The target is the antitoxin of a type II RES/Xre toxin-antitoxin system, from an unclassified Thioalkalivibrio.

Target sequence (possibly one domain of the protein): MTTTTENATPNRPDQARTFRFDTQQARKRVTVYGLVAKMIGIETKARPIQGKDGPYAHIIETVRLGLPARSLEQIGQSYGIPRVTLVHLAGVSETTYKRRLSKNERLDPEASDRAYRVARIAALAETIFEDHGKAKRWMNTYNRVLEEVPINLLDTEAGTELVETVLHRIDHGVFS

Starting binder, 69 residues: MPQTREELEADLKEFMIELVEEGGEEMLQFFIDYLRSEQPEFYDAAIEVLEENPDMFERLFERVARARQ

Predicted starting complex, target first:
């Protein structure tokens, strides 16, 4: 018999699973969700509190339906993203984008998913900096760790992951 | 540091009131959705807070909604 080995039997007693509730983390998550919902045009009407819908279900539904082109335009204006950059990030031609804006139409699902990516990072930055102006400046200013302007990295998932990682380091670096 | 159930519910009630004051009933709804999906061990306590204080939360929702008009 190979063992088994539980020879290094854990000495930890089984704890009651009572943890102190972390209100600071919860507030940040709720704030990010609320900002994203506003940015992508989710109607946040009251729903049954005990319902089965999670926060991502509404985001997924909205992305699959397509974000209003106006929502992306408002994100760009709010965070100072030039239109040429905005349409590049969403992967939509400027001609198509202008047409959808003028007709009050939705982006297709692929462009909407990329626009959601921009919204999520903007919401995260705003929540971490606790200041819209600081988040806007940070997203548009060359960053030495990224070796790039953060908004320009949001055209790929890998670039977006780098930006998100740096934002989380900023959030946690306050301890030092 | 473990909380008693009573301490947890008191903390949740205070926090839930703060959320409604900051962002209305919809911010509380996001919080309940967050608990249900990511922190289920606290979800039942939050629901009990709502069920034990229905008139207070209803008046709070109305007061905040009126102030945001």
């Amino acid at each position: 018999m190979t063992t088994t080995t539980e020879n290094a039997t854990p000495n930890r007693p089984d704890q009651a699973r009572t943890f102190r509730f972390d209100t600071q983390q919860a507030r940040k998550r709720v704030t990010v969700y609320g900002l994203v919902a506003k940015m992508i045009g989710i109607e946040t009407k009251a729903r049954p509190i005990q319902g089965k819908d999670g926060p991502y279900a509404h985001i997924i539904e909205t992305v699959r339906l397509g974000l209003p082109a106006r929502s992306l335009e408002q994100i760009g204006q709010s965070y100072g993203i030039p239109r040429v950059t905005l349409v590049h990030l969403a992967g939509v031609s400027e001609t198509t984008y202008k047409r959808r804006l003028s007709k009050n139409e939705r982006l297709d699902p692929e462009a909407s998913d990329r626009a959601y990516r921009v919204a999520r990072i903007a919401a995260l930055a705003e929540t971490i900096f606790e200041d819209h102006g600081k988040a806007k400046r940070w997203m548009n200013t060359y960053n030495r760790v990224l070796e790039e302007v953060p908004i320009n990295l949001l055209d790929t998932e890998a670039g977006t992951e780098l930006v998100e990682t740096v934002l989380h380091r900023i959030d946690h670096g306050v301890f030092s | 540091m473990p909380q008693t159930r009573e301490e947890l519910e008191a903390d949740l009630k205070e926090f839930m009131i703060e959320l409604v004051e900051e962002g209305g009933e919809e911010m509380l709804q996001f919080f309940i959705d967050y608990l249900r999906s990511e922190q289920p061990e606290f979800y039942d306590a939050a629901i009990e807070v709502l069920e034990e204080n229905p008139d207070m939360f209803e008046r709070l929702f109305e007061r905040v909604a009126r102030a945001r008009q």

Every structure here was computed, and every verdict on binding was inferred from those structures; nothing was measured.

## Variant 1: E26->L and F30->L

Two changes on the binder's helix 2. E26 had only grazed the target's T44. F30 had packed against the target's Y33, G34 and T44.

Binding with E26->L and F30->L was predicted to hold, about level with the starting design, which stayed the incumbent. L26 now packed on the target's I42, T44 and P55, while L30 kept Y33 and picked up P55. Elsewhere, the binder's Q3 lost its H-bond to the backbone of the target's F21. My inference is that leucine, also greasy, could stand in for the phenylalanine.

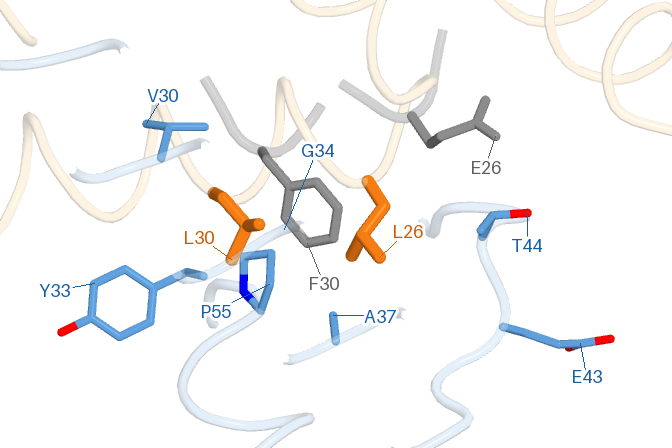
Close-up of E26->L and F30->L, with the old side chains in gray, the new ones in orange and target residues, including Y33, T44 and P55, in blue. Each close-up shows one of several predicted models, with close polar atoms joined by dashes; the text follows the consensus of the predictions, so the two can differ.

## Variant 2: E22->N and Q29->N

From the same incumbent, E22 on helix 1 became asparagine, and so did Q29 on helix 2. E22 had made a salt bridge with the target's R27. Q29 had packed on the target's R47 and H-bonded to its backbone.

Where E22->N and Q29->N were made, the binder's predicted affinity was preserved, and the incumbent stayed put. N22 had no steady contact, and N29 moved over to the target's P48. The binder's D11 also lost its salt bridge with R20, but L19 gained packing on V30 and F42 on R20. Perhaps those gains offset the lost charge pairs.

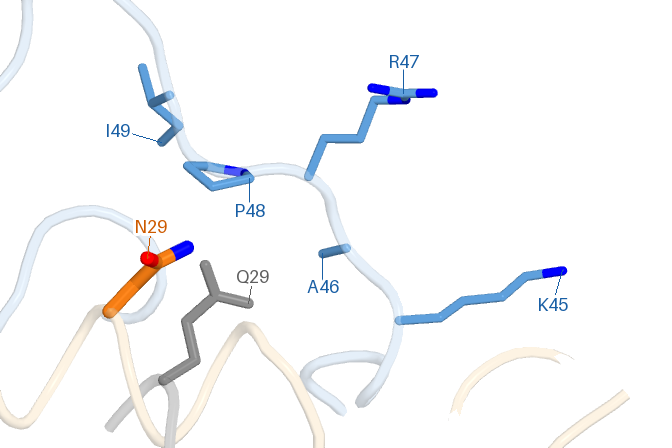
Close-up of Q29->N beside the target's R47 and P48.

## Variant 3: M1->P, F30->L and I47->M

F30->L came back, this time with a change at each of two other places. M1, in the N-terminal loop, had just brushed the target's R20. I47, on helix 3, had packed on Q50. F30 still had its contacts with Y33, G34 and T44.

We scored the variant with M1->P, F30->L and I47->M; the predicted verdict was inconsequential, so the incumbent was unchanged. L30 packed on the target's V30 and Y33, P1 still only brushed R20, and M47 was left with a glancing touch on I49. Leucine at 30 had again been tolerated, in different company.

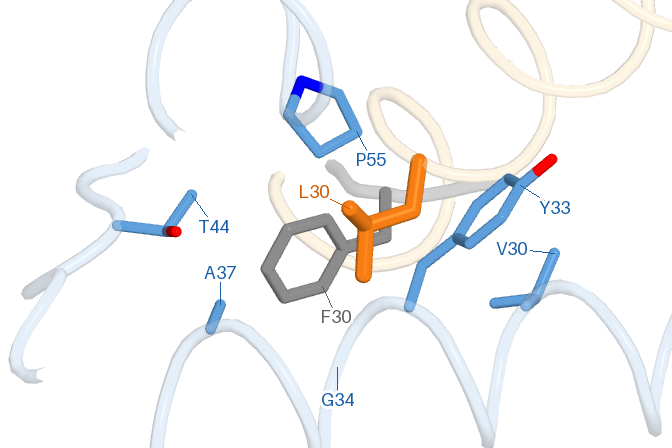
Close-up of F30->L beside the target's V30 and Y33.

## Variant 4: F15->E, E26->I and R36->K

F15, on helix 1, had packed on four target residues: F21, T23, A26 and R27. E26 had grazed T44, and R36 had H-bonded to the backbone of G51. The three changes put glutamate, isoleucine and lysine in their places.

The binder bearing F15->E, E26->I and R36->K was predicted to engage the target far less tightly than the incumbent, which was kept. The model gave no reliable placement, so there were no new contacts to read. A likely contributor is the negative charge put where an aromatic ring had packed on F21, though the three changes were never separated.

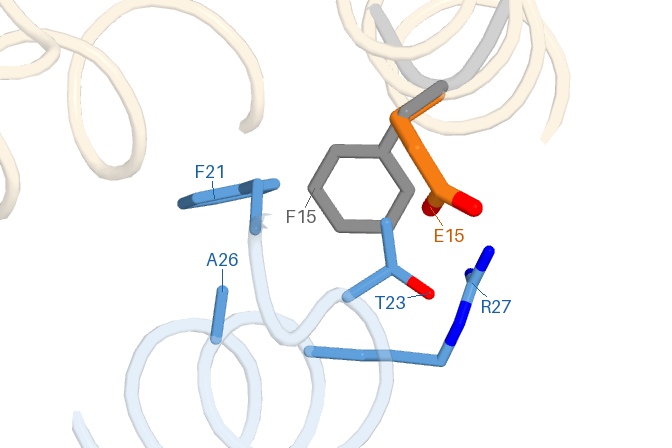
Close-up of F15->E, the variant laid onto the incumbent's pose, near the target's F21 and R27.

## Variant 5: F30->L, S37->F and E41->Q

F30->L appeared once more, now with two new partners. S37, late in helix 2, had packed on the target's P55. E41, at the start of helix 3, had no steady contact.

If the binder took on F30->L, S37->F and E41->Q, its engagement with the target would, by the prediction, be enhanced. This variant became the incumbent. F37 packed on the target's Y56, and L30 on V30, G34 and P55. The binder's D33 gained packing on G54, and Q29 on P55. Since F30->L had made no real difference in two earlier sets, I would look first to the new aromatic contact at 37, but E41->Q came along too, and nothing isolates either.

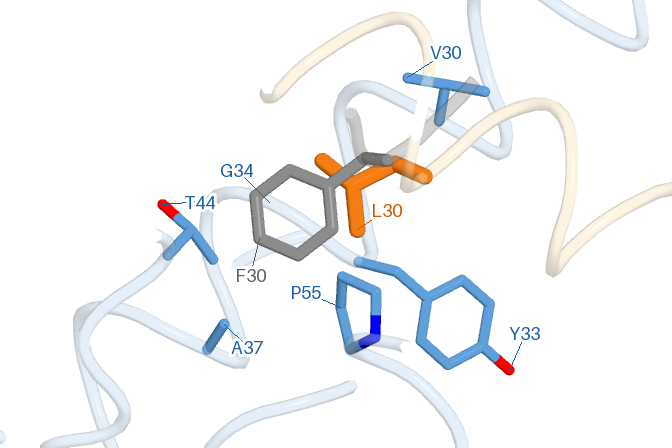
Close-up of F30->L beside the target's V30, G34 and P55.

## Variant 6: Q29->L and Q41->E

Q29 now packed on the target's R47, I49 and P55, and H-bonded to the backbone of R47. Q41 had no steady contact, and this change returned it to glutamate.

The predicted consequence of Q29->L and Q41->E was weakened binding, by a plain margin, and the incumbent stood. L29 merely skimmed T44 and R47, and E41 still touched nothing steadily. Leucine cannot make the H-bond that glutamine's side chain had made, which may be part of the cost.

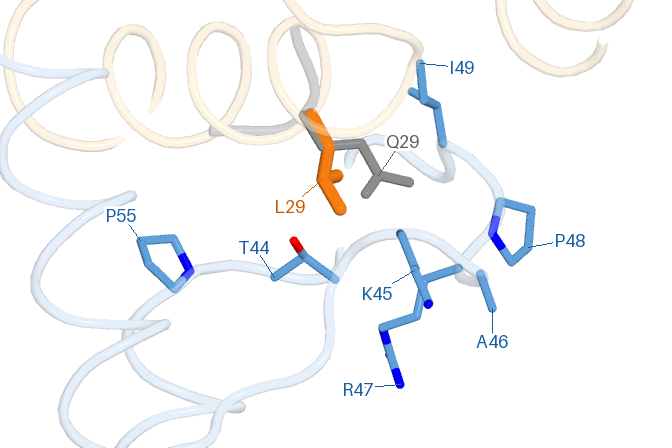
Close-up of Q29->L beside the target's T44, R47 and P55.

## Variant 7: P2->G and F31->Y

P2, in the N-terminal loop, had brushed the target's R17 and T18. F31, in the middle of helix 2, had packed on F21, A26 and V30.

Binding with P2->G and F31->Y was predicted to worsen, again plainly, so the incumbent was kept. Y31 held on to A26 and V30 but lost F21, and the binder's L35 lost F21 as well. Tyrosine is phenylalanine plus a polar hydroxyl, and that may sit poorly in such a greasy spot. G2 had no steady contact, and its share is unknown.

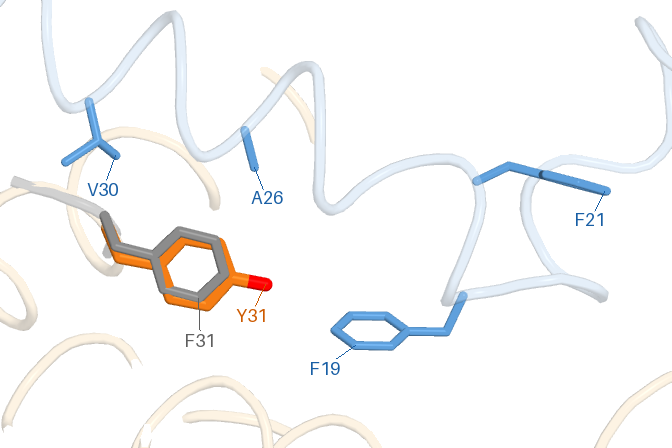
Close-up of F31->Y beside the target's F21, A26 and V30.

## Variant 8: E26->L and L30->I

E26->L returned, on a different background. E26 was packing on the target's T44, and L30 on V30, G34 and P55.

Where E26->L and L30->I were made, the binder's predicted affinity climbed, and this variant became the incumbent. L26 packed on the target's P55, and I30 on V30, Y33 and P55. The binder's E38 gained packing on R29, while E25, L35 and R36 each lost a contact. A plausible reason is that two greasy side chains now lay against P55, though the pair was tested only together.

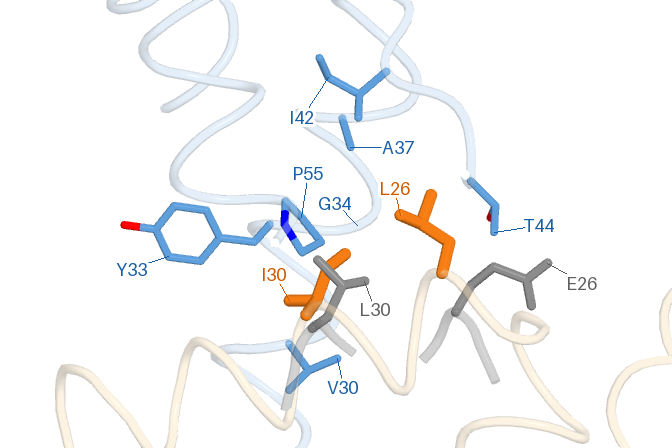
Close-up of E26->L and L30->I beside the target's V30, Y33 and P55.

## Variant 9: M1->P, F15->L, Q29->A and D55->E

Four changes at once. M1 had brushed the target's T18 and R20. F15 had packed on F21, T23, A26 and R27, and Q29 on R47 and P55. D55, on helix 4, had no steady contact.

We scored the variant with M1->P, F15->L, Q29->A and D55->E; the predicted verdict was beneficial, and it took over as the incumbent. L15 kept F21, T23 and R27, giving up only A26. A29 kept P55 and let go of R47. P1 still brushed R20, and E55 touched nothing steadily. Leucine seems to have preserved the greasy character needed at 15, but the contacts don't say which change brought the gain.

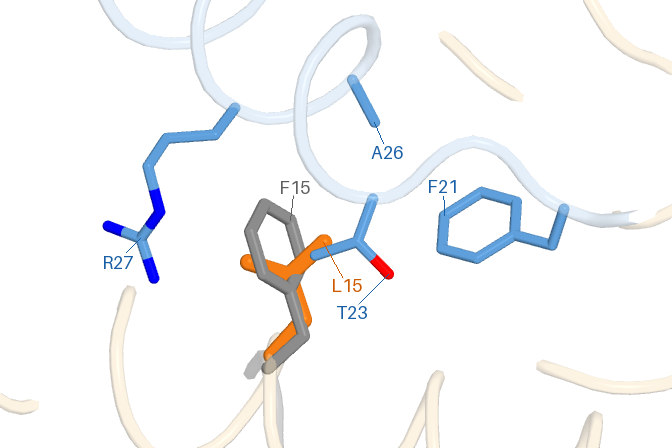
Close-up of F15->L beside the target's F21, T23 and R27.

## Variant 10: L8->M and I30->T

L8, on helix 1, had packed on the target's F21. I30 had packed on V30, Y33 and P55.

The binder bearing L8->M and I30->T was predicted to engage the target far less tightly than the incumbent, which stayed. M8 lost its steady contact with F21. T30 touched the same three residues as before, but threonine is smaller and more polar than isoleucine, which could weaken greasy packing. The binder's A29 also lost P55, and E38 lost its packing on R29.

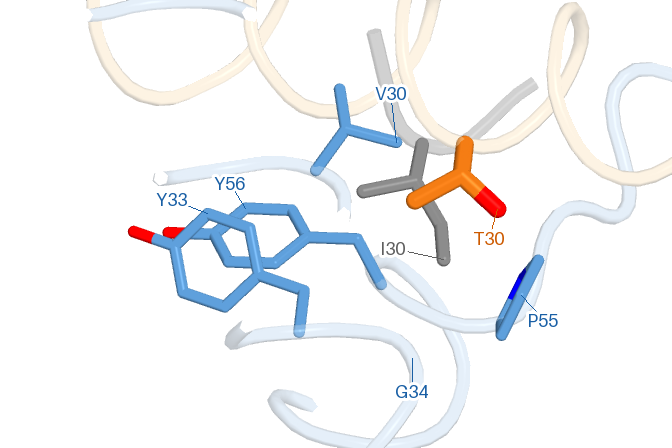
Close-up of I30->T beside the target's V30, Y33 and P55.

## Variant 11: Q3->M, L19->Q, E25->D and I30->V

Q3, in the N-terminal loop, had packed on the target's R20 and H-bonded to the backbone of F21. L19 had packed on V30, E25 had brushed A46 and R47, and I30 had its usual three partners.

If the binder took on Q3->M, L19->Q, E25->D and I30->V, its engagement would, by the prediction, be badly impaired. The incumbent remained. M3 kept R20 but not the H-bond, Q19 only grazed V30, and D25 only grazed T44 and R47. V30 on the binder kept all three of I30's partners. The binder's E22 also lost its salt bridge with R27. Putting a polar glutamine against the target's valine is one likely cost among several.

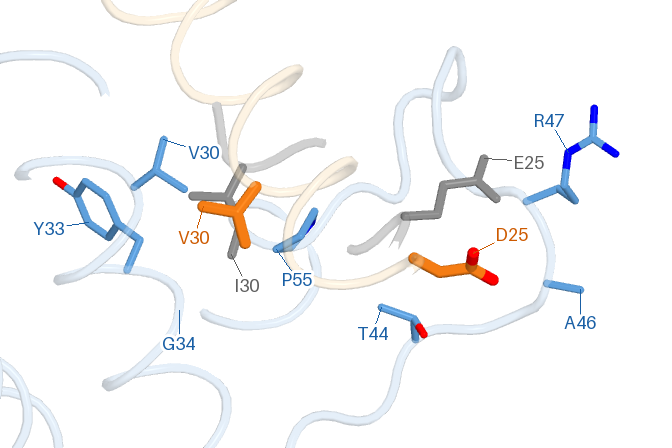
Close-up of E25->D and I30->V beside the target's V30, Y33, R47 and P55.

## Variant 12: Q3->Y, F31->S and F42->L

Q3 had the same two interactions as before. F31 had packed on the target's F21 and V30, and F42, on helix 3, on F19, R20 and F21.

The predicted consequence of Q3->Y, F31->S and F42->L was greatly weakened binding, and the incumbent held its place. The modelled pose was too uncertain to show what the new side chains did. Serine is small and polar, so losing the ring at 31 probably hurt, but the set cannot be untangled.

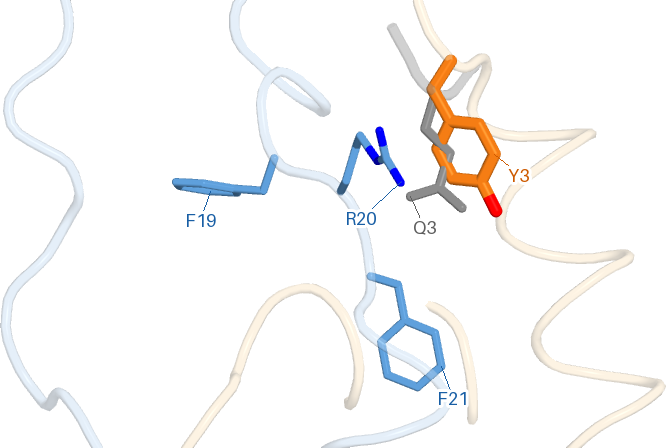
Close-up of Q3->Y, the variant laid onto the incumbent's pose, near the target's R20 and F21.

## Variant 13: L12->V, L15->Q and E38->V

L12 had packed on the target's F21, and L15 on F21, T23 and R27. E38, on helix 2, had packed on R29, made a salt bridge with it and H-bonded to Y56.

Binding with L12->V, L15->Q and E38->V was predicted to worsen by a large margin, leaving the incumbent in place. Again no trustworthy pose emerged. Valine has no charge to pair with R29, and glutamine is polar where leucine had packed on F21; either could have contributed.

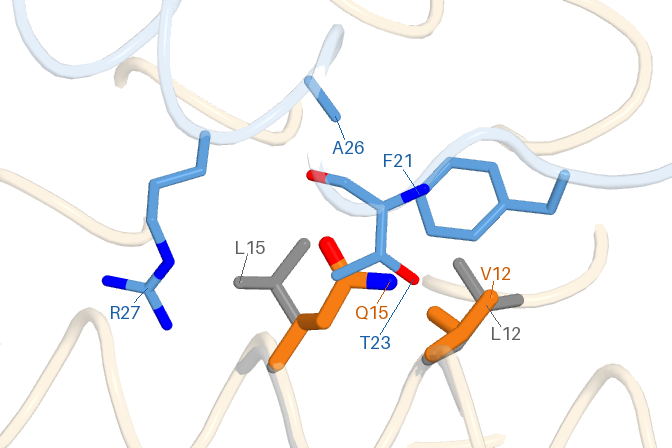
Close-up of L12->V and L15->Q, the variant laid onto the incumbent's pose, near the target's F21, T23 and R27.

## Variant 14: D33->E and Q41->E

D33, on helix 2, had packed on the target's G54 and Y56 and H-bonded to the backbone of Y56. Q41 was now packing on F19.

Where D33->E and Q41->E were made, the binder's predicted affinity slipped a long way, and the incumbent stayed. E33 packed on G54, P55 and Y56 but lost the H-bond. E41 only brushed R17. The binder's E38 also lost its H-bond to Y56 and its packing on R29. Glutamate carries the same charge as aspartate on a longer side chain, so length may matter at 33.

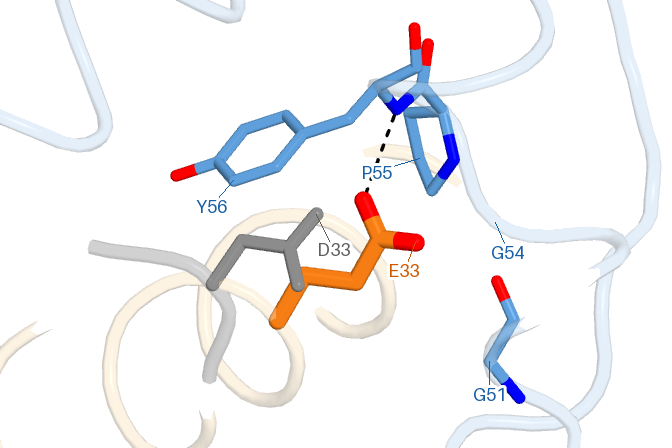
Close-up of D33->E beside the target's G54, P55 and Y56.

## Variant 15: L15->S, I30->M and F31->I

All three had greasy contacts: L15 with the target's F21, T23 and R27, I30 with V30, Y33 and P55, and F31 with F21 and V30.

We scored the variant with L15->S, I30->M and F31->I; the predicted verdict was strongly detrimental, and the incumbent was not replaced. No dependable contacts could be read. Serine at 15 swaps a greasy side chain for a small polar one, a likely part of the loss.

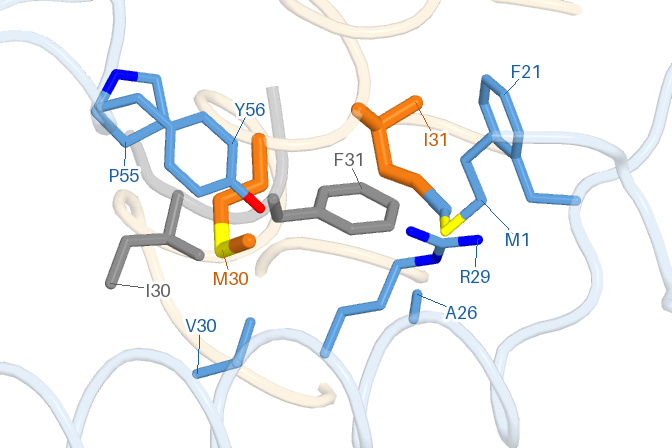
Close-up of I30->M and F31->I near the target's F21, V30 and P55.

## The final design

The overall best was variant 9, predicted to bind far better than the starting design, with a confidently modelled interface.

Final binder sequence: PPQTREELEADLKELMIELVEEGGELMLAIFIDYLRFEQPQFYDAAIEVLEENPEMFERLFERVARARQ

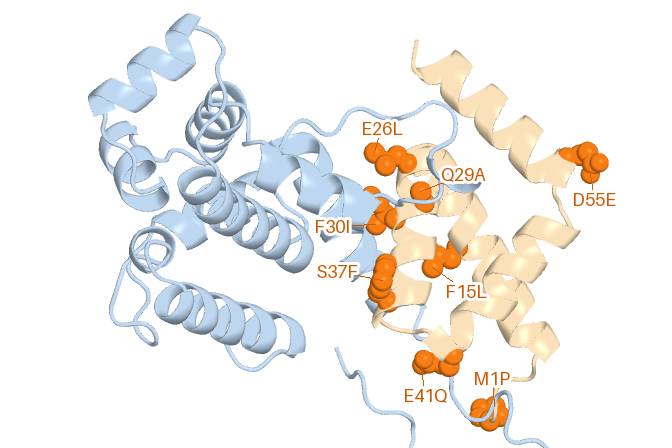
The whole final complex, with the target in pale blue, the binder in pale orange and the side chains that differ from the start as orange spheres.

## What this target wants from a binder

The predictions favored a greasy face on helix 1, where L8, L12 and L15 met the target's F21 and L19 met its V30. Position 15 took phenylalanine or leucine, while every set that put glutamate, glutamine or serine there fell far behind. E18 and E22 paired with the target's R27, though losing E22 was once tolerated.

On helix 2, the predictions favored leucine at 26, isoleucine at 30 and phenylalanine at 31 and 37, against the target's V30, Y33, P55, F21 and Y56. Sets with threonine, valine or methionine at 30 did much worse, as did those with serine or isoleucine at 31; tyrosine at 31 came with a plain loss. All had companion changes, so the blame is shared. Position 29 was best kept as alanine, and leucine there went with a loss.

Polar partners mattered too. Keep D33 for the backbone of Y56, E38 for R29 and Y56, and Q3 for the backbone of F21. On helix 3, keep F42 against F19, R20 and F21, and Q41 rather than glutamate, with the caution that neither position was tested alone.

Above all, the predictions advise against placing polar or charged side chains on the greasy patch around the target's F21 and V30.